Client: Which residue stands out at this site on the DinB superfamily protein from Micromonospora?

Consultant: An arginine in a target loop, lying where the antibody's VH and VL meet.

Client: Here is the target: MTLQFPSPTVPAAGRTEVFLRYLDYFRESVVAKVSALTEDDVRRSALPSGWTPLELVKHLRYVELRWIEWGFQGRDVGDPWGDRRDDRWYVAPEETREDLLAALRAQGRHTRAVVEGSELSAIGAPGERWDGADPASLERVLFHLVQEYARHVGHLDIVAELAGGPVGE

And the starting Fv: VH: EVTLKESGPALVKPTQTLTLTCTFSGFSLSSSAVSVGWIRQPPGKALEWLANIFGDDTKRYNPSLKNRLTISKDTSKNQVVLTMTNMDPVDTATYYCARKEISEFDVWGQGTMVTVSS VL: DIQMTQSPSSLSASVGDRVTITCLASEDINLILAWYQQKPGKAPKLLIYAANALESGVPSRFSGSGSGTDYTLTISSLQPEDFATYYCQQGRSKTTTFGGGTKVEIK

Predicted structure:
Amino acid sequence: MTLQFPSPTVPAAGRTEVFLRYLDYFRESVVAKVSALTEDDVRRSALPSGWTPLELVKHLRYVELRWIEWGFQGRDVGDPWGDRRDDRWYVAPEETREDLLAALRAQGRHTRAVVEGSELSAIGAPGERWDGADPASLERVLFHLVQEYARHVGHLDIVAELAGGPVGE
Amino acid sequence: EVTLKESGPALVKPTQTLTLTCTFSGFSLSSSAVSVGWIRQPPGKALEWLANIFGDDTKRYNPSLKNRLTISKDTSKNQVVLTMTNMDPVDTATYYCARKEISEFDVWGQGTMVTVSS
Amino acid sequence: DIQMTQSPSSLSASVGDRVTITCLASEDINLILAWYQQKPGKAPKLLIYAANALESGVPSRFSGSGSGTDYTLTISSLQPEDFATYYCQQGRSKTTTFGGGTKVEIK
Repeated sequence: MTLQFPSPTVPAAGRTEVFLRYLDYFRESVVAKVSALTEDDVRRSALPSGWTPLELVKHLRYVELRWIEWGFQGRDVGDPWGDRRDDRWYVAPEETREDLLAALRAQGRHTRAVVEGSELSAIGAPGERWDGADPASLERVLFHLVQEYARHVGHLDIVAELAGGPVGE
Repeated sequence: EVTLKESGPALVKPTQTLTLTCTFSGFSLSSSAVSVGWIRQPPGKALEWLANIFGDDTKRYNPSLKNRLTISKDTSKNQVVLTMTNMDPVDTATYYCARKEISEFDVWGQGTMVTVSS
Repeated sequence: DIQMTQSPSSLSASVGDRVTITCLASEDINLILAWYQQKPGKAPKLLIYAANALESGVPSRFSGSGSGTDYTLTISSLQPEDFATYYCQQGRSKTTTFGGGTKVEIK
């Protein structure tokens, strides 16, 4: 299933809806492309030094976790860098594609709930995410998430095509 | 099909150590964002959180009970184990395990009643 | 430790009534609040997470609101299956705490 791209020609009630539509669109694009790859290809990198598609899925889920839960909400998330091991993205053998995609979708529902319950101008709670700086606004966090998704969906498009999967846009 | 089930003794004598096992299926306890927690409820009383363990082995304990609680996991068996020392009749309760995914306890076991009496 | 004060401790209501339950946190919990429903002899069931989001399969007559320290669960038109005990729970800190519960009884 494919969500409609939230082009500027599609009416939107405001900036919050625009952010959420882009995040939903990109997240569903990740799900669709990763679902179309073989079990072997989701765990193989097409790049000499690169990451695998499952590692990208887990990374994107953790990017949302780090900025929404850990940053904006100031929530205890355990290890906020659980997508990494030895300075690399990492997916353990027991972490299945089904579980990782479900976790990404669950993260998306939580992100939507937090954003819908908050003003874009709301400032994040104090916490470790800010690295000693003042917390940012929700709007600044959402822009960061949109750029993370846009950049990594582009990476995923290339990797998927190299593996013989679906072509990008 | 996410399920959790508590197992352990129904009756414990005062001063003994209680060991409860939560066996789960339908998810992996392998990431820091997912955890399994223990919550108890004395008959007719409110819920009381005991402990959580995250996929990365991070552990959180109720501060008032911290000296009596140990939580651990065995991911190869899909199990989480809670140990509570020096049981007292006031610890009589139904003990639940539950999954905490993202923010909240979204799936609960059926609970197991533990009675502490001589 | 964040304390959760839930009120009322019990209430009586009729089918069709609008019911409001409140939860007060001892410090700002930034929407990290859940509501649970528990029927006698059963495990709690998650109704609302992130203060205002309905868990899958929860009827739309349930709603959550609030911010900061003050949160509310509303049942817009009470149904027979809604007679239960309700708990709030904060997840902001490293310790999890529940409210004392609100028993909703048939009038």

Consultant: That arginine is Arg75, numbering each chain sequentially rather than by an antibody scheme. Nothing here is measured in a lab: the structures are predicted, and each effect is judged by how a model rates the interface.

Client: What does VL I32V/A53G do?

Consultant: It scores far above the start and becomes the parent sequence. The smaller Val32 in CDR-L1 still rests against target Gln73 and Arg75, while position 53 in CDR-L2 still only grazes target Ala113. VL Leu31 gains packing on target Val114. Trimming may let VL settle better, though neither mutation is tested alone.

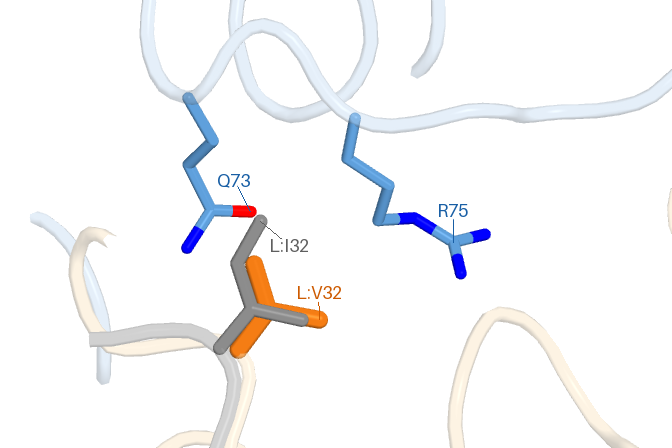
VL I32V by target Gln73 and Arg75, with the old side chain gray, the new orange and target residues blue. In every panel, a dashed line is a polar contact in that particular model; only those that persist from model to model count as bonds in the text.

Client: And VH I102P/VL S93R?

Consultant: It ranks far lower, with no reliable placement on the target. Ile102 in CDR-H3 packs against target Glu69, Gln107 and His110, and its backbone hydrogen-bonds to Arg75. Proline, rigid and lacking an amide hydrogen, could disrupt both roles. Arginine replacing VL Ser93, which skims target Asp76, may also contribute.

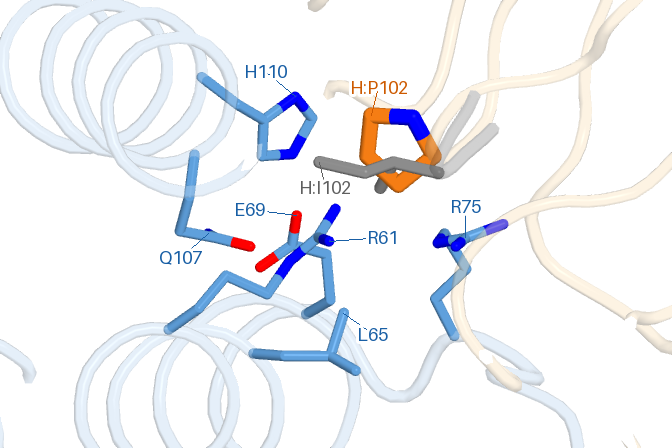
VH I102P among target Glu69, Arg75, Gln107 and His110.

Client: What about VL Y49Q/G53L?

Consultant: The modelled interaction gets much weaker. Framework Tyr49 lies against target Arg109 and His110, whereas glutamine hardly reaches His110. Leu53 adds packing on target Arg109 and Ala113, but VL Asn52 loses its hold on Ala113. Either the missing ring or the added bulk could be responsible.

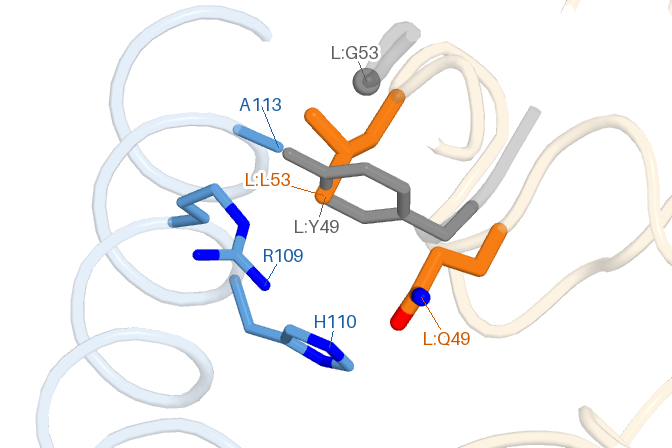
VL Y49Q/G53L beside target Arg109, His110 and Ala113.

Client: VH S32T/VL A50M?

Consultant: This scores far below the parent sequence, and its pose is uncertain. Ser32 in CDR-H1 hydrogen-bonds to target Tyr62 and the Asp79 backbone, while VL Ala50 brushes target His110 and Ala113. Both replacements are larger, so crowding is plausible at either spot.

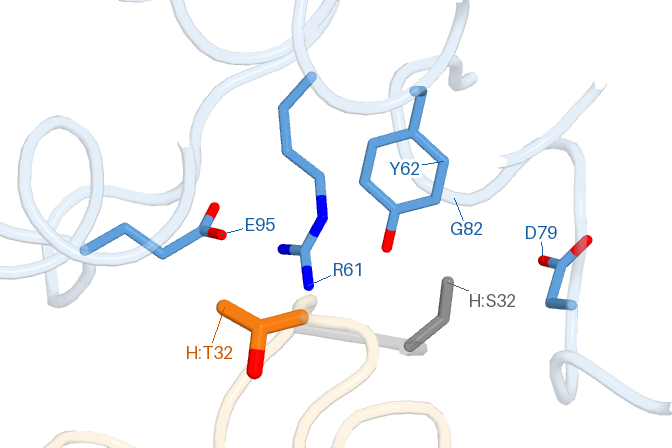
VH S32T near target Arg61, Tyr62 and Asp79.

Client: How does VH T58I/VL N30F fare?

Consultant: It ranks higher, and both mutations are carried forward. Ile58 in CDR-H2 lies against target Gly78 and Asp79, where threonine has no lasting contact. VL Phe30 gives up asparagine's hydrogen bond to the target Phe72 backbone, keeps its Gln73 contacts and reaches Ala125. Covering loop surface with nonpolar side chains may explain the joint gain.

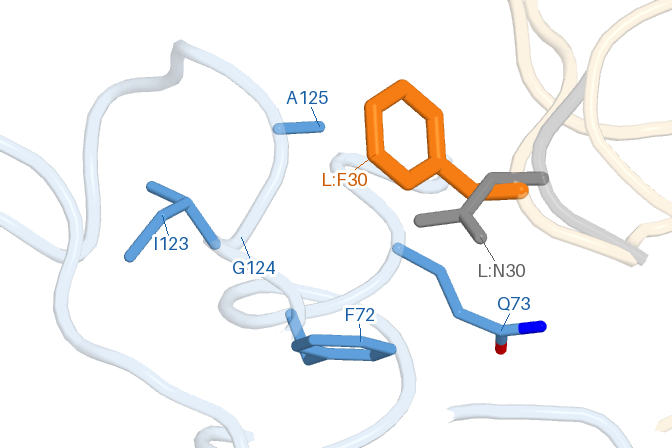
VL N30F with target Phe72, Gln73 and Ala125.

Client: And VH F54R/VL T96W?

Consultant: The ranking is about level, so the parent sequence stays. In CDR-H2, Arg54 trades phenylalanine's packing on target Val77 and Gly78 for a hydrogen bond to the Val77 backbone, perhaps an even exchange. VL position 96 makes no consistent contact either way.

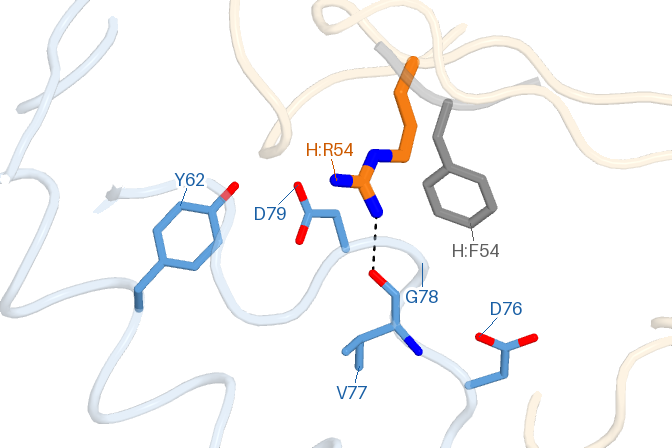
VH F54R by target Val77 and Gly78.

Client: What happens with VL G53M/R92T?

Consultant: It falls far below the parent sequence, without a dependable pose. Arg92 in CDR-L3 follows the target loop, hydrogen-bonding to the Gln73 backbone, resting on Gly74 and pairing backbones with Asp76. Short, branched threonine may not manage that, and methionine may crowd target Ala113.

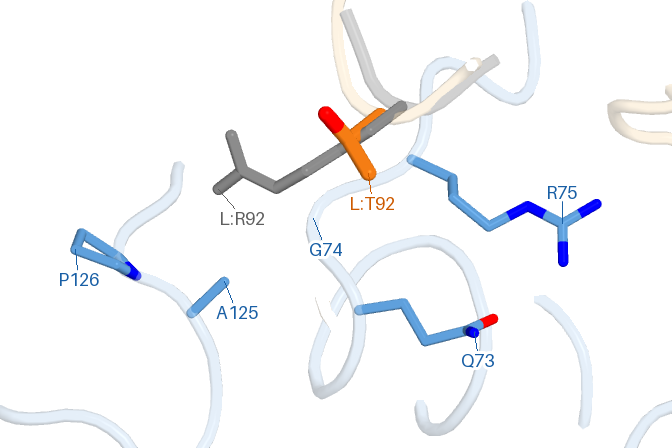
VL R92T alongside target Gln73, Gly74 and Arg75.

Client: VL L31V alone?

Consultant: Essentially unchanged, and not kept. Packing shifts from target Gly117 to Val114, suggesting that this helix end accepts either aliphatic side chain.

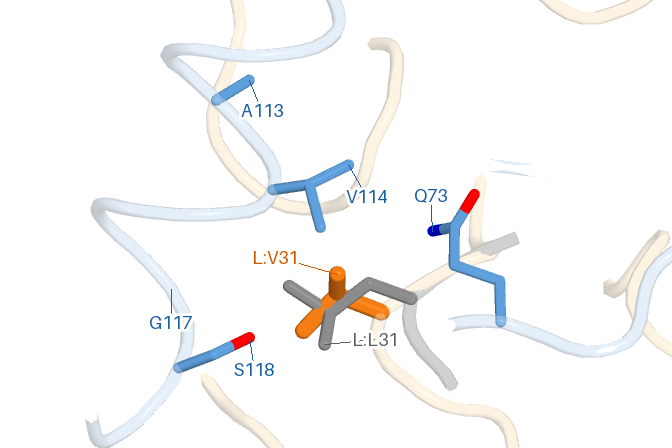
VL L31V near target Val114 and Gly117.

Client: What of VH K100R/VL F30N?

Consultant: It scores about the same, so the parent sequence stands. VH position 100 still holds a positive charge near target Arg75. VL Asn30 loses target Ala125 but recovers the bond to the Phe72 backbone. That bond may substitute for ring packing, so phenylalanine cannot simply be credited with the earlier gain.

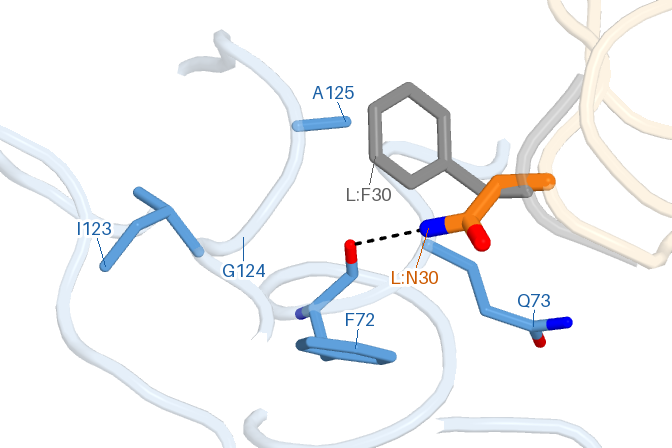
VL F30N beside target Phe72, Gln73 and Ala125.

Client: And VH E101D/VL L31Y?

Consultant: The modelled interaction weakens sharply. Asp101 in CDR-H3 retains the salt bridge to target Arg61 and adds a backbone hydrogen bond to Arg75. VL Tyr31 stays on target Gly117 and bonds to its backbone. However, VL Tyr49, Asn52 and Arg92 lose contacts with target Arg109, Ala113 and Asp76, respectively. The local gains may come at the cost of shifting VL.

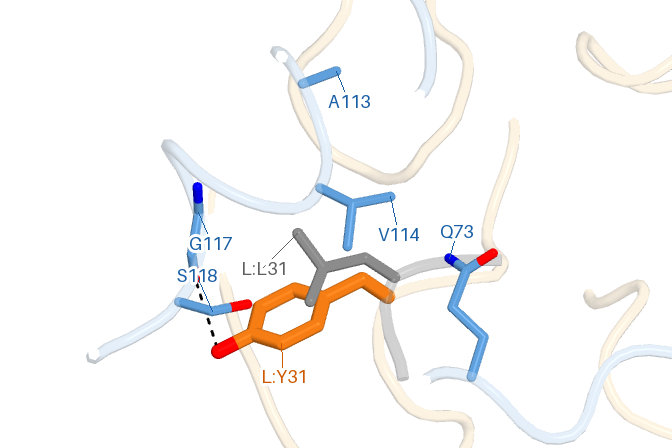
VL L31Y with target Val114, Gly117 and Ser118.

Client: What does VH F54E do?

Consultant: The modelled interaction gets stronger, making this the parent sequence. Glutamate only skims target Val77, Gly78 and Asp79, giving up the ring's packing, and VH Ser32 loses its bonds to target Tyr62 and Asp79. Meanwhile VH Glu101 gains packing on target Ala106 and a salt bridge with Arg109. VH may be repositioning, since Glu54's own contacts don't explain the gain.

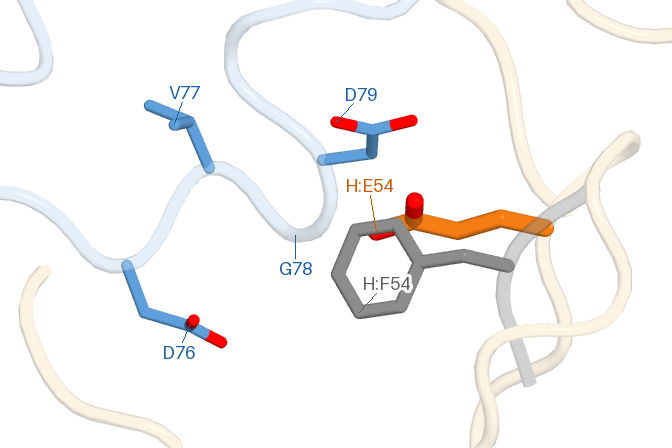
VH F54E near target Val77, Gly78 and Asp79.

Client: VH S28K?

Consultant: The ranking hardly moves, and the mutation is dropped. Ser28 in CDR-H1 just brushes target Glu94 and Asp99, and lysine brushes only Asp99. An opposite charge at the rim probably offers little without a salt bridge.

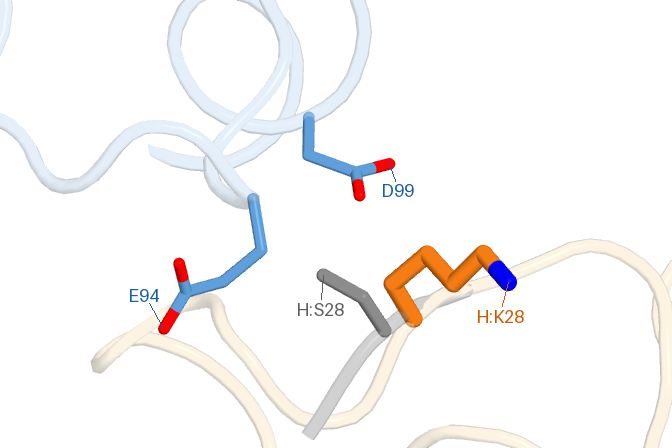
VH S28K by target Glu94 and Asp99.

Client: How about VH A33V/VL R92D?

Consultant: That variant ranks much lower. VH Val33 extends alanine's packing from target Arg61 to Tyr62 and Leu65. But VL Asp92 loses the grip on target Gln73, Gly74 and Asp76, merely grazing Arg75. A short acid probably suits this loop's carbonyls and Asp76 poorly, although its effect isn't isolated.

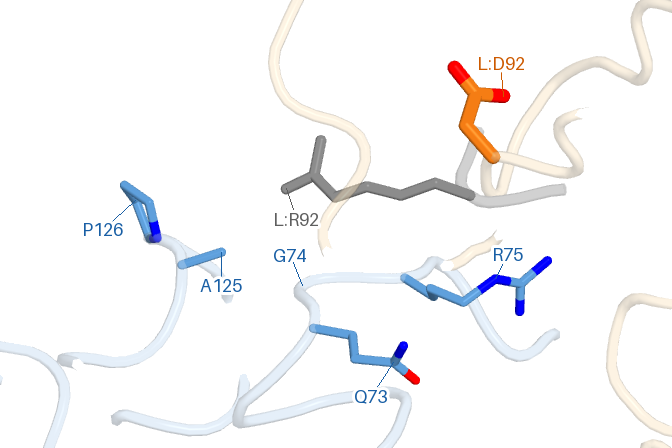
VL R92D beside target Gln73, Gly74 and Arg75.

Client: And VL F30L?

Consultant: It scores below the parent sequence. Leucine keeps the contacts with target Gln73 but misses Gly124 and Ala125, both now touched by phenylalanine. It seems to offer neither the ring's reach nor asparagine's side-chain hydrogen bond.

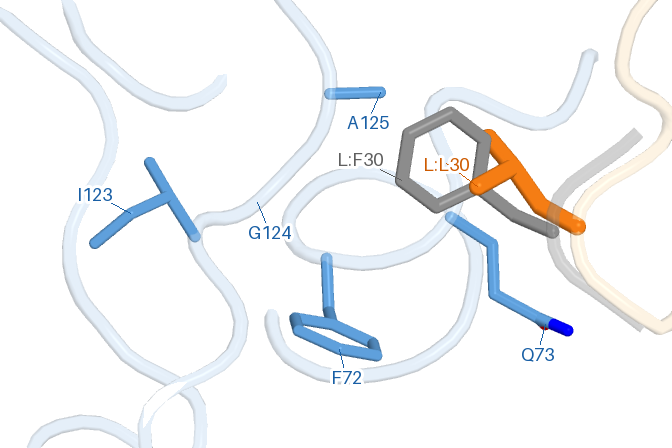
VL F30L with target Gln73, Gly124 and Ala125.

Client: What about VH E101M/VL K94Y?

Consultant: It roughly ties, and neither mutation is kept. VH Met101 still rests on target Ala106 without the Arg109 salt bridge, and VL Tyr94 only grazes target Asp76, where lysine packs. VH Ile102 gains contact with Ala106, perhaps compensating. That salt bridge appears dispensable.

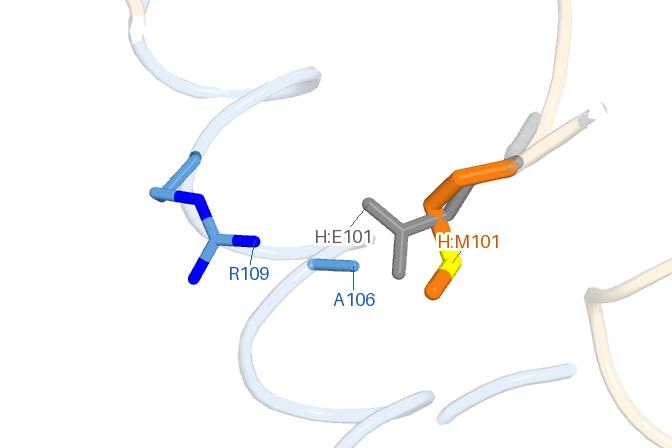
VH E101M near target Ala106 and Arg109.

Client: Which design is best overall?

Consultant: The one carrying VH F54E/T58I and VL N30F/I32V/A53G. It ranks far above the start, with a confidently predicted interface: VH: EVTLKESGPALVKPTQTLTLTCTFSGFSLSSSAVSVGWIRQPPGKALEWLANIEGDDIKRYNPSLKNRLTISKDTSKNQVVLTMTNMDPVDTATYYCARKEISEFDVWGQGTMVTVSS VL: DIQMTQSPSSLSASVGDRVTITCLASEDIFLVLAWYQQKPGKAPKLLIYAANGLESGVPSRFSGSGSGTDYTLTISSLQPEDFATYYCQQGRSKTTTFGGGTKVEIK

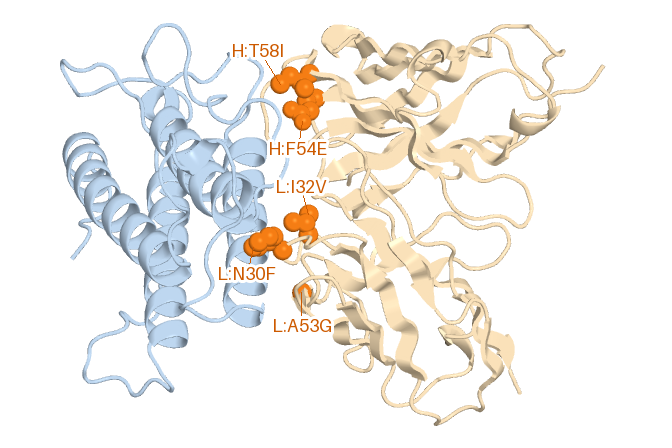
The final complex, with the target pale blue, the binder pale orange and side chains that differ from the start as orange spheres.

Client: So what does this target want from a binder?

Consultant: The predictions favor gripping the target loop from Gln73 to Asp76 together with the neighbouring helix. VH Ile102 joins the two, with its backbone on target Arg75 and its nonpolar side chain on Gln107 and His110. Long, basic VL Arg92 follows the loop, while aromatic VL Tyr49 and polar Asn52 hold the helix.

They also favor small residues at VL 32 and 53, an aliphatic one at VL 31, phenylalanine or perhaps asparagine over leucine at VL 30, isoleucine at VH 58 and glutamate at VH 54. They argue against proline at VH 102, short replacements for VL Arg92, losing the VL Tyr49 ring, and extra bulk at VH 32 or VL 31, 50 and 53, though those warnings all come from paired mutations.